User: The target is the Fe-S assembly protein IscX from Actinomycetes: MRWTDIQQIAARLAAKHPDRAPLSVEFPEVRDLVIGLEGFSDDPARYNVRILESIQLAWSDRRNGSDASNGSGGKD

The starting antibody Fv, with each chain numbered sequentially, is: VH: QVQLVQSGAEVKKPGASVKVSCKAFGYTFTDHLMHWVRQAPGQGLEWVGWIYPRRGTTRYAQKFQGRVTMTRDTSISTAYMELSRLRSDDTAVYYCARALESDGWAFDSWGQGTMVTVSS VL: DIQMTQSPSSVSASVGDRVTIACQASQYIDNYLNWYQQRPGKAPQLLIYKASTLHSGVPSRFSGSGSGTDFTLTINSLQPEDFATYYCQQDSDLALTFGGGTKLEIK

Predicted structure:
């Protein structure tokens, strides 16, 4: 699982941290939580703040019961 | 057939506000960030900010912080940008642009643009 | 903010020519670089995203290359409809920024 697997990462964060408010998690902590996921296999330094923001937004959608688990966007 | 249709041209005096609308067609409005980009006559492109329609979350370029407000009405698939305390150097064409989903924010669909002229 | 520098600011070329436009970022942006074409009086249109991926419907004579800080847009076999201004744009940072543009004039 790489930094660019936004939907897969978001699903894993939502499952592992069901009690967190994703939009209030600061970007350095988002980074560290992703690096700590089982199956994360990318370079820990190869992120940018845009990737962290994308993960945070996708994670927040799953926190509200929305199912974006398809990984390719779209609800259907 | 993604299509973004913007409101008509506006002429304003310095100190006024303007609100531009952008109605989305042909996709799920709440699934994509909506960006606003402006272009002064004869000049390049300048990013103003984005709104995430599902949640109403926004991010603004620092230059516009405190003067711009982005909103949306999901029931009519419409995004809005309001710019206050207008000055002559706010004269520009204002575009809405849809972000590609995924790990980058390229703008794959653009509105036709709204000319905002600020003159005394 | 990441500064995006395009060169040249304008270029004049003939139909059938190969044209190269450069874009340089003030800091590392990996491949988070997009290219747009803007014809006079029209909205910009996406050509290339992620430095080298052609957007759907874009002719194969357009190509993008580079990573890190130095990027290139290439137009092979220039056509009359390619008269436009070209912009690069980074989406690596929270504040999105564009290059100053390169105006391509035919002939």

Model: All structures and binding effects here are predicted by computation, not measured in a laboratory.

User: The first trial is light L94Q. Leu94 rests against target Phe27, Val49 and Glu53. What happens?

Model: It is expected to hurt, so the start remains the working design. No reliable pose emerges, but a polar amide probably suits the greasy Phe27 and Val49 less well than leucine does.

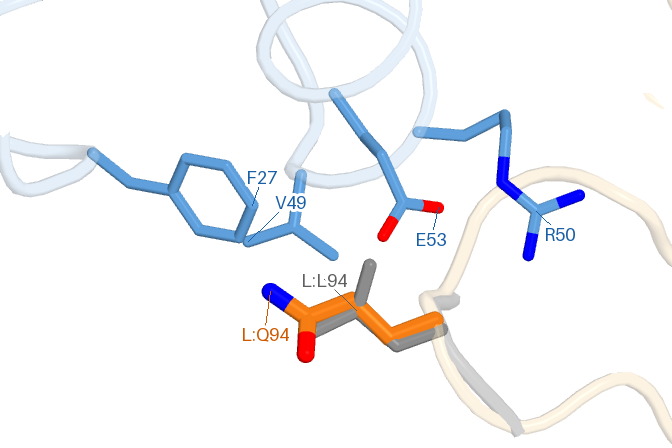
Light L94Q is shown with the old side chain gray, the new one orange, and target Phe27, Val49, Arg50 and Glu53 blue. Dashes in these pictures mark polar contacts in a single prediction; the text follows the consensus of the predictions, so the two can differ.

User: What about heavy R54Y? Arg54 lies against target Asp61 and forms a salt bridge with it.

Model: This substitution is also expected to hurt. The pose is uncertain, though losing a positive charge beside the carboxylate is a plausible cause.

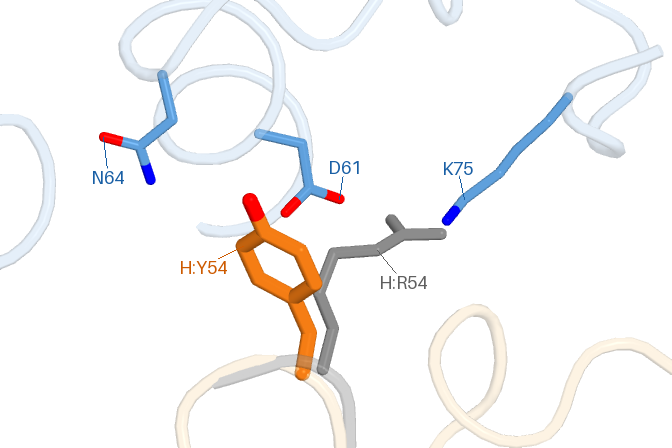
Heavy R54Y with target Asp61, Asn64 and Lys75.

User: And heavy T30R with heavy R59K? Thr30 has no steady contact, while Arg59 touches target Glu53 and pairs with its charge.

Model: The pair is expected to hurt, and its placement is unresolved. Lysine keeps the charge but may miss arginine's broad hydrogen-bonding tip, although either substitution could be responsible.

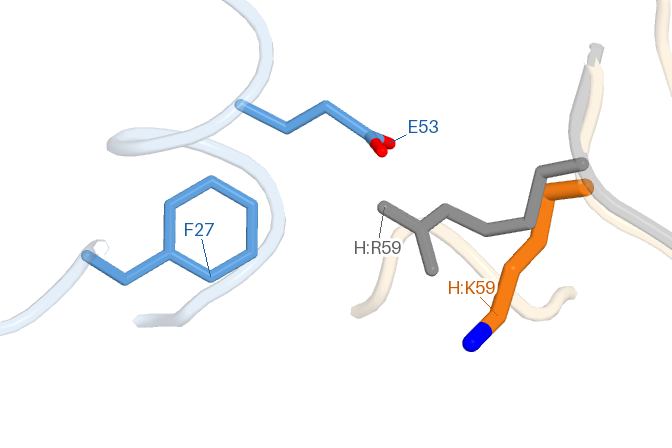
Heavy R59K with target Phe27 and Glu53.

User: Next come heavy T57V and G104T. Thr57 grazes target Leu23, and Gly104 makes no lasting contact.

Model: Together they are expected to help greatly, and both enter the working design. Val57 packs against target Leu57, Thr104 brushes target Arg50, and heavy Ser102 and Asp103 gain backbone hydrogen bonds to Arg50. Valine may offer a better nonpolar match while threonine steadies the CDR-H3 loop, but their contributions cannot be separated.

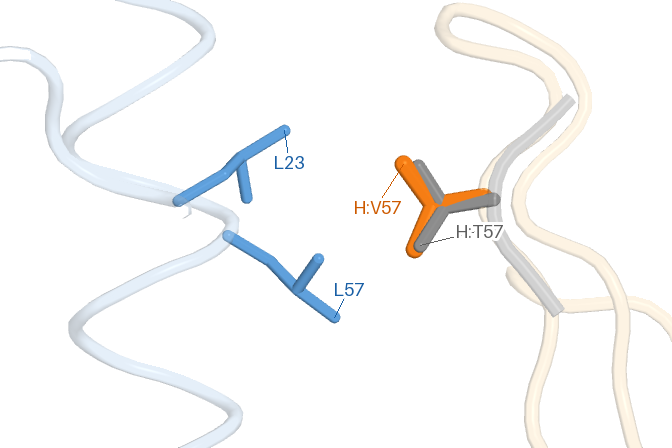
Heavy T57V with target Leu23 and Leu57.

User: Heavy Arg55 now has a salt bridge to target Asp61. How does R55H fare?

Model: It is expected to help and is carried forward. His55 hydrogen-bonds to Asp61 instead. That exchange alone does not explain the gain.

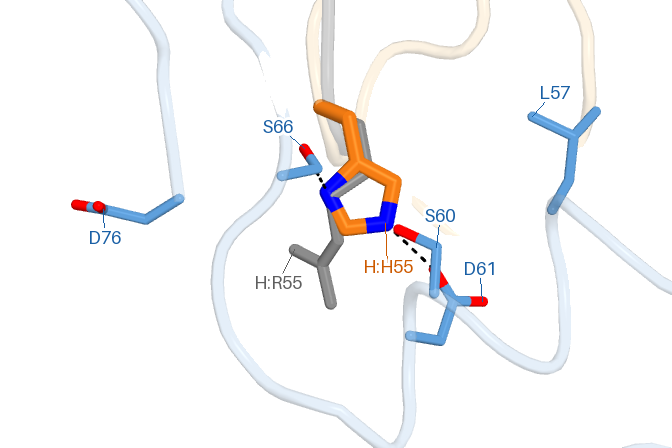
Heavy R55H with target Leu57, Ser60 and Asp61.

User: What of heavy S102L? Ser102 touches target Ile6 and makes backbone hydrogen bonds to target Arg50 and Ser54.

Model: Leucine is expected to help, and it joins the working design. Of the two bonds it keeps the one to Ser54, and it nestles against target Ile6, Leu57 and Ala58. Light Tyr32 also trades target Ile51 for Asn48. The larger hydrocarbon side chain probably buries more of this nonpolar helical surface.

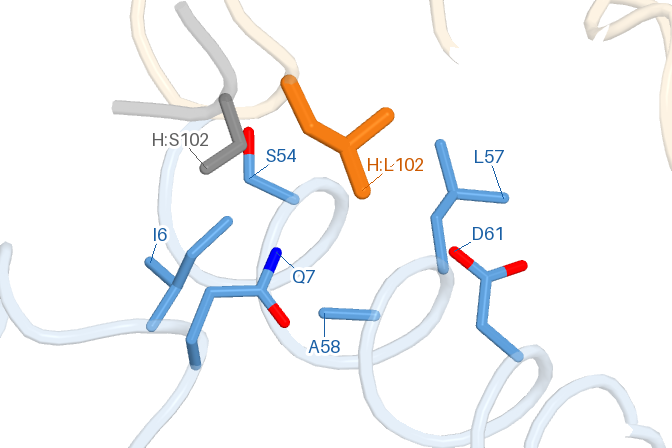
Heavy S102L with target Ile6, Ser54, Leu57 and Ala58.

User: Consider heavy Y52L with light Y32D. Tyr52 contacts target Leu57 and Asp61, hydrogen-bonding to the latter, and Tyr32 lies against target Asn48 and Arg50.

Model: This is expected to hurt badly, and there is no dependable pose to inspect. Removing two aromatic rings may cost packing at two parts of the site, with neither loss isolated.

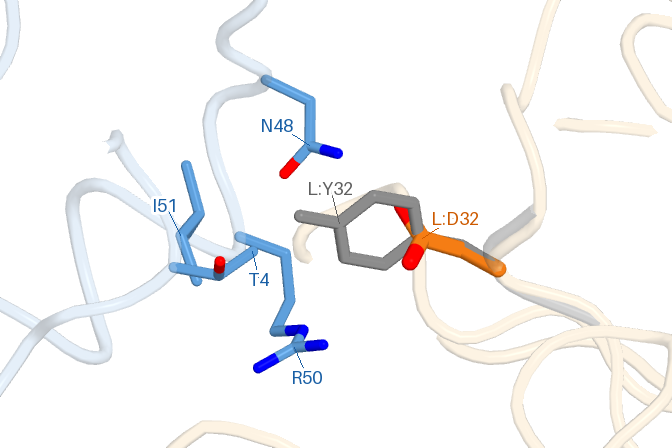
Light Y32D with target Asn48, Arg50 and Ile51.

User: How about heavy V57M and D103F? Val57 at this point only grazes target Leu23. Asp103 touches target Ile6 and has a backbone hydrogen bond to target Arg50.

Model: They are expected to hurt. Met57 packs against Leu23, and Phe103 keeps both of aspartate's contacts. Light Ser92 gains a hydrogen bond to target Asn48, which light Tyr32 leaves for Ile51. However, heavy Trp50 loses target Leu57 and heavy Leu102 loses Ile6, so the added bulk may disturb neighbouring packing.

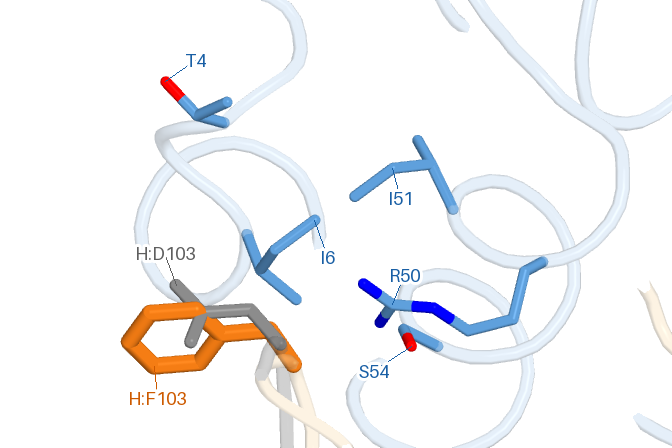
Heavy D103F with target Thr4, Ile6 and Arg50.

User: Another trial pairs heavy Y52D with light S92T. Tyr52 sits against target Leu57 and Asp61, while Ser92 skims target Asn48, Val49 and Arg50.

Model: The combination is expected to hurt severely. Its contacts are uncertain, but Asp52 would replace the ring with a negative charge near Asp61, probably a poor match. Thr92 could contribute too.

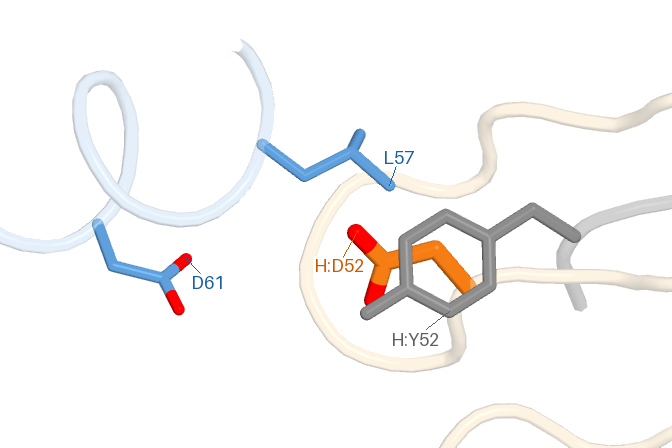
Heavy Y52D with target Leu57 and Asp61.

User: What about heavy L102S with D103L? Leu102 covers target Ile6, Leu57 and Ala58, and Asp103 meets target Ile6 and Arg50.

Model: Moving the leucine along is expected to hurt greatly. Ser102 merely brushes target Gln7, while Leu103 takes over Leu57 and Ala58, with backbone hydrogen bonds to target Arg50 and Ser54. Heavy Trp105 loses target Glu53, and light Tyr32 and Asp91 each lose an Arg50 contact. The loop seems to shift at its neighbours' expense.

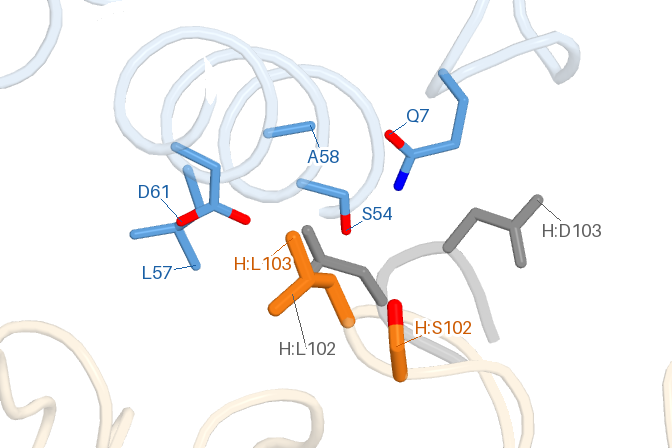
Heavy L102S and D103L with target Gln7, Ser54, Leu57 and Ala58.

User: And heavy H55R with light A95T? His55 leans on target Ser60 and hydrogen-bonds to it and Asp61. Ala95 has no regular contact.

Model: Little change is expected, so the working design stays. Arg55 only skims target Ser60, Asp61 and Asn64 through Asp67, and Thr95 finds no steady partner. Histidine's earlier advantage does not show here, and the contacts do not say why.

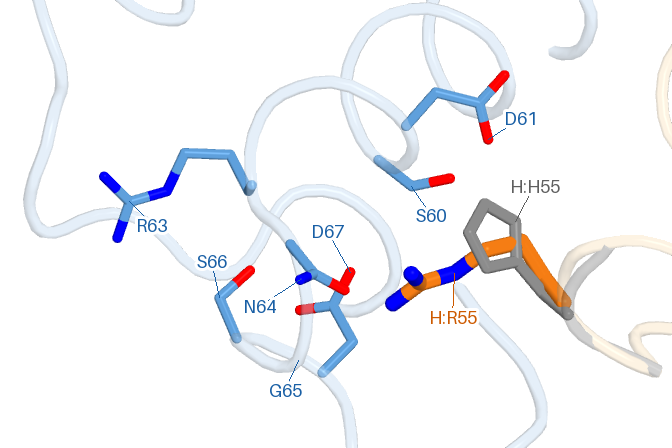
Heavy H55R with target Ser60, Asp61 and Asn64.

User: What does heavy H55Q do, given those histidine bonds to target Ser60 and Asp61?

Model: It is expected to be roughly neutral and is not adopted. Gln55 keeps both bonds and adds one to the backbone of target Leu57. Its amide apparently substitutes adequately for histidine's ring nitrogens.

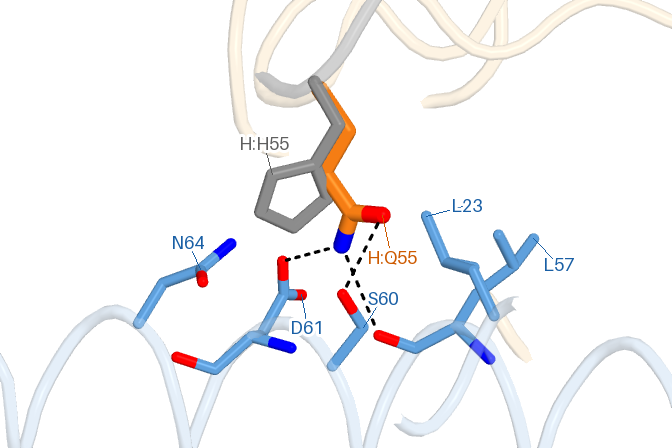
Heavy H55Q with target Leu57, Ser60 and Asp61.

User: Take heavy Y52N alone. Tyr52 covers target Leu57 and Asp61 and hydrogen-bonds to Asp61.

Model: This is expected to hurt a great deal. Asn52 scarcely reaches Leu57, and heavy His55 loses its bond to target Ser60. This trial isolates position 52, suggesting that it needs tyrosine's reach and broad surface, which leucine and aspartate also lack.

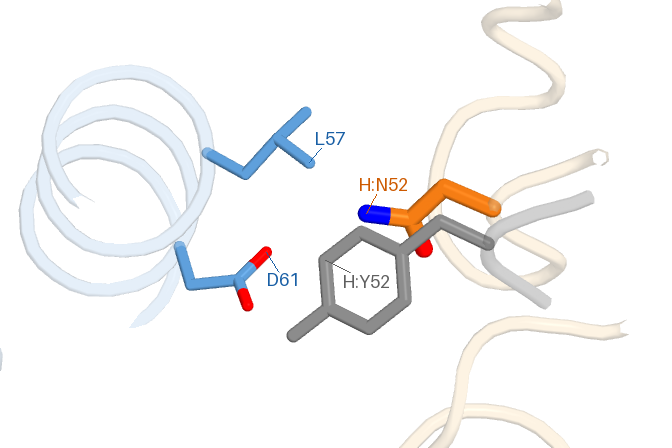
Heavy Y52N with target Leu57 and Asp61.

User: Heavy Trp105 presses against target Arg50 and Glu53. What happens with W105Y?

Model: It is expected to make little difference, and tryptophan stays. Tyr105 still lies against Arg50, and both it and heavy Trp50 gain hydrogen bonds to Glu53, while heavy Leu102 loses target Ile6. The new bonds may offset the reduced packing.

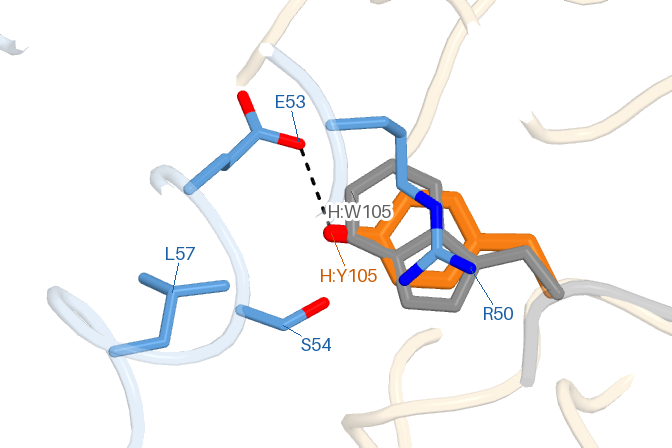
Heavy W105Y with target Arg50 and Glu53.

User: How do heavy V57F and L102D fare? Val57 lightly touches target Leu23, and Leu102 sits on target Ile6, Leu57 and Ala58.

Model: They are expected to hurt sharply. No trustworthy pose results, but burying a carboxylate in that nonpolar patch is probably costly. The bulky Phe57 may add to the damage.

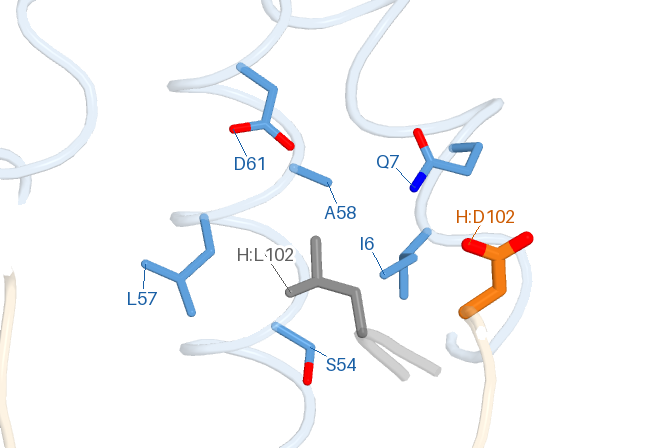
Heavy L102D with target Ile6, Leu57 and Ala58.

User: What about light D91M? Asp91 holds target Arg50 through a salt bridge and a backbone hydrogen bond.

Model: Methionine is expected to hurt. The backbone bond survives, but the salt bridge goes. Light Tyr32 loses target Asn48 and Arg50, and heavy Leu102 loses target Ile6, although heavy His55 gains a bond to target Asn64. The missing charge pair is the likely cause.

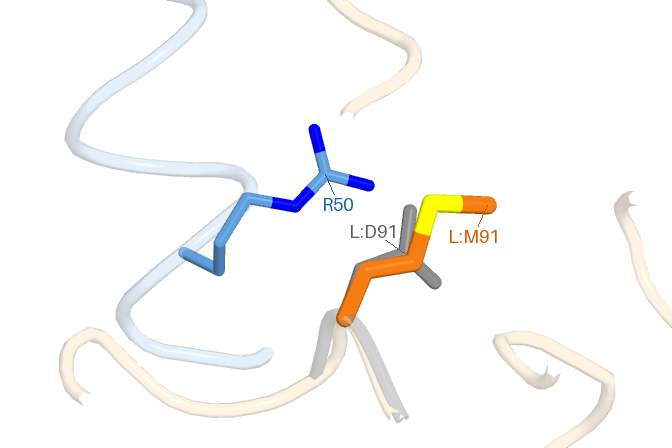
Light D91M with target Arg50.

User: Next is heavy L102G with light H55Q. Leu102 spans target Ile6, Leu57 and Ala58, whereas light His55 has no consistent contact.

Model: The pair is expected to hurt greatly. Gly102 only grazes target Ile6, Arg50 and Ser54, heavy Asp103 slips from Ile6 to target Thr4, and light Gln55 stays unengaged. Despite some new contacts nearby, losing leucine's packing probably dominates, though it is not isolated here.

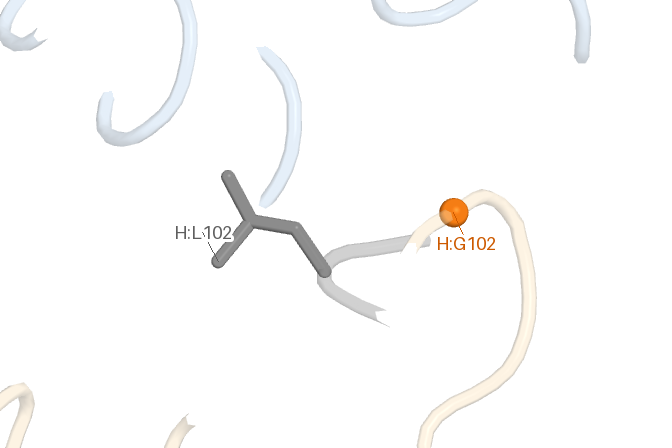
Heavy L102G, with no target residue near enough to draw.

User: And light D91W, replacing the aspartate that pairs with target Arg50?

Model: It is expected to hurt severely. Trp91 keeps the backbone bond and lies against Arg50, but makes no salt bridge. Some contacts appear elsewhere, yet heavy Arg59, Leu102 and Asp103 lose contacts with target Glu53, Ile6 and Arg50, respectively. Bulk probably compounds the loss of charge.

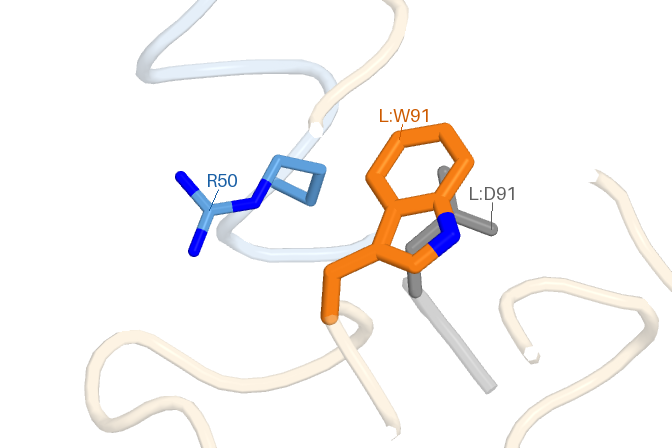
Light D91W with target Arg50.

User: Which design ranks best overall?

Model: The working design with heavy R55H, T57V, S102L and G104T is predicted to bind far better than the start, with a confidently modelled interface: VH: QVQLVQSGAEVKKPGASVKVSCKAFGYTFTDHLMHWVRQAPGQGLEWVGWIYPRHGVTRYAQKFQGRVTMTRDTSISTAYMELSRLRSDDTAVYYCARALELDTWAFDSWGQGTMVTVSS VL: DIQMTQSPSSVSASVGDRVTIACQASQYIDNYLNWYQQRPGKAPQLLIYKASTLHSGVPSRFSGSGSGTDFTLTINSLQPEDFATYYCQQDSDLALTFGGGTKLEIK

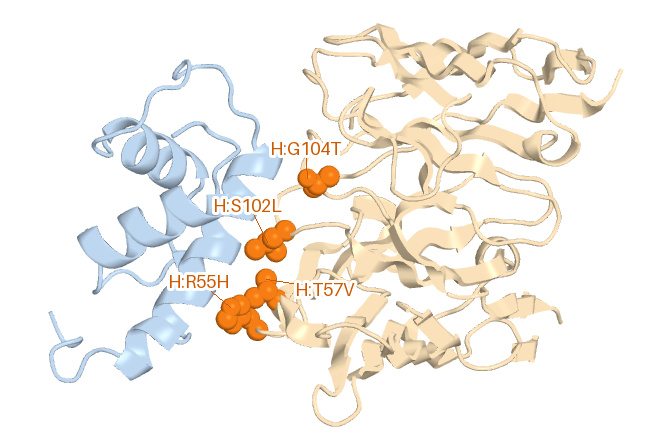
The whole final complex, with the target pale blue, the binder pale orange and side chains that differ from the start as orange spheres.

User: What does this target want from a binder?

Model: The predictions favor leucine on two nonpolar patches: heavy 102 against target Ile6, Leu57 and Ala58, and light 94 against target Phe27 and Val49. They also favor heavy Tyr52 across target Leu57 and Asp61, and opposite charges, with heavy Arg54 at target Asp61 and light Asp91 at target Arg50. Heavy Arg59, light Tyr32 and the heavy Val57 and Thr104 pair are supported only by combined substitutions.

There is latitude at heavy 55, for histidine or glutamine, and at heavy 105, for tryptophan or tyrosine. The predictions argue against shortening heavy Tyr52, putting small or polar residues on the nonpolar patches, and trading salt bridges for bulk.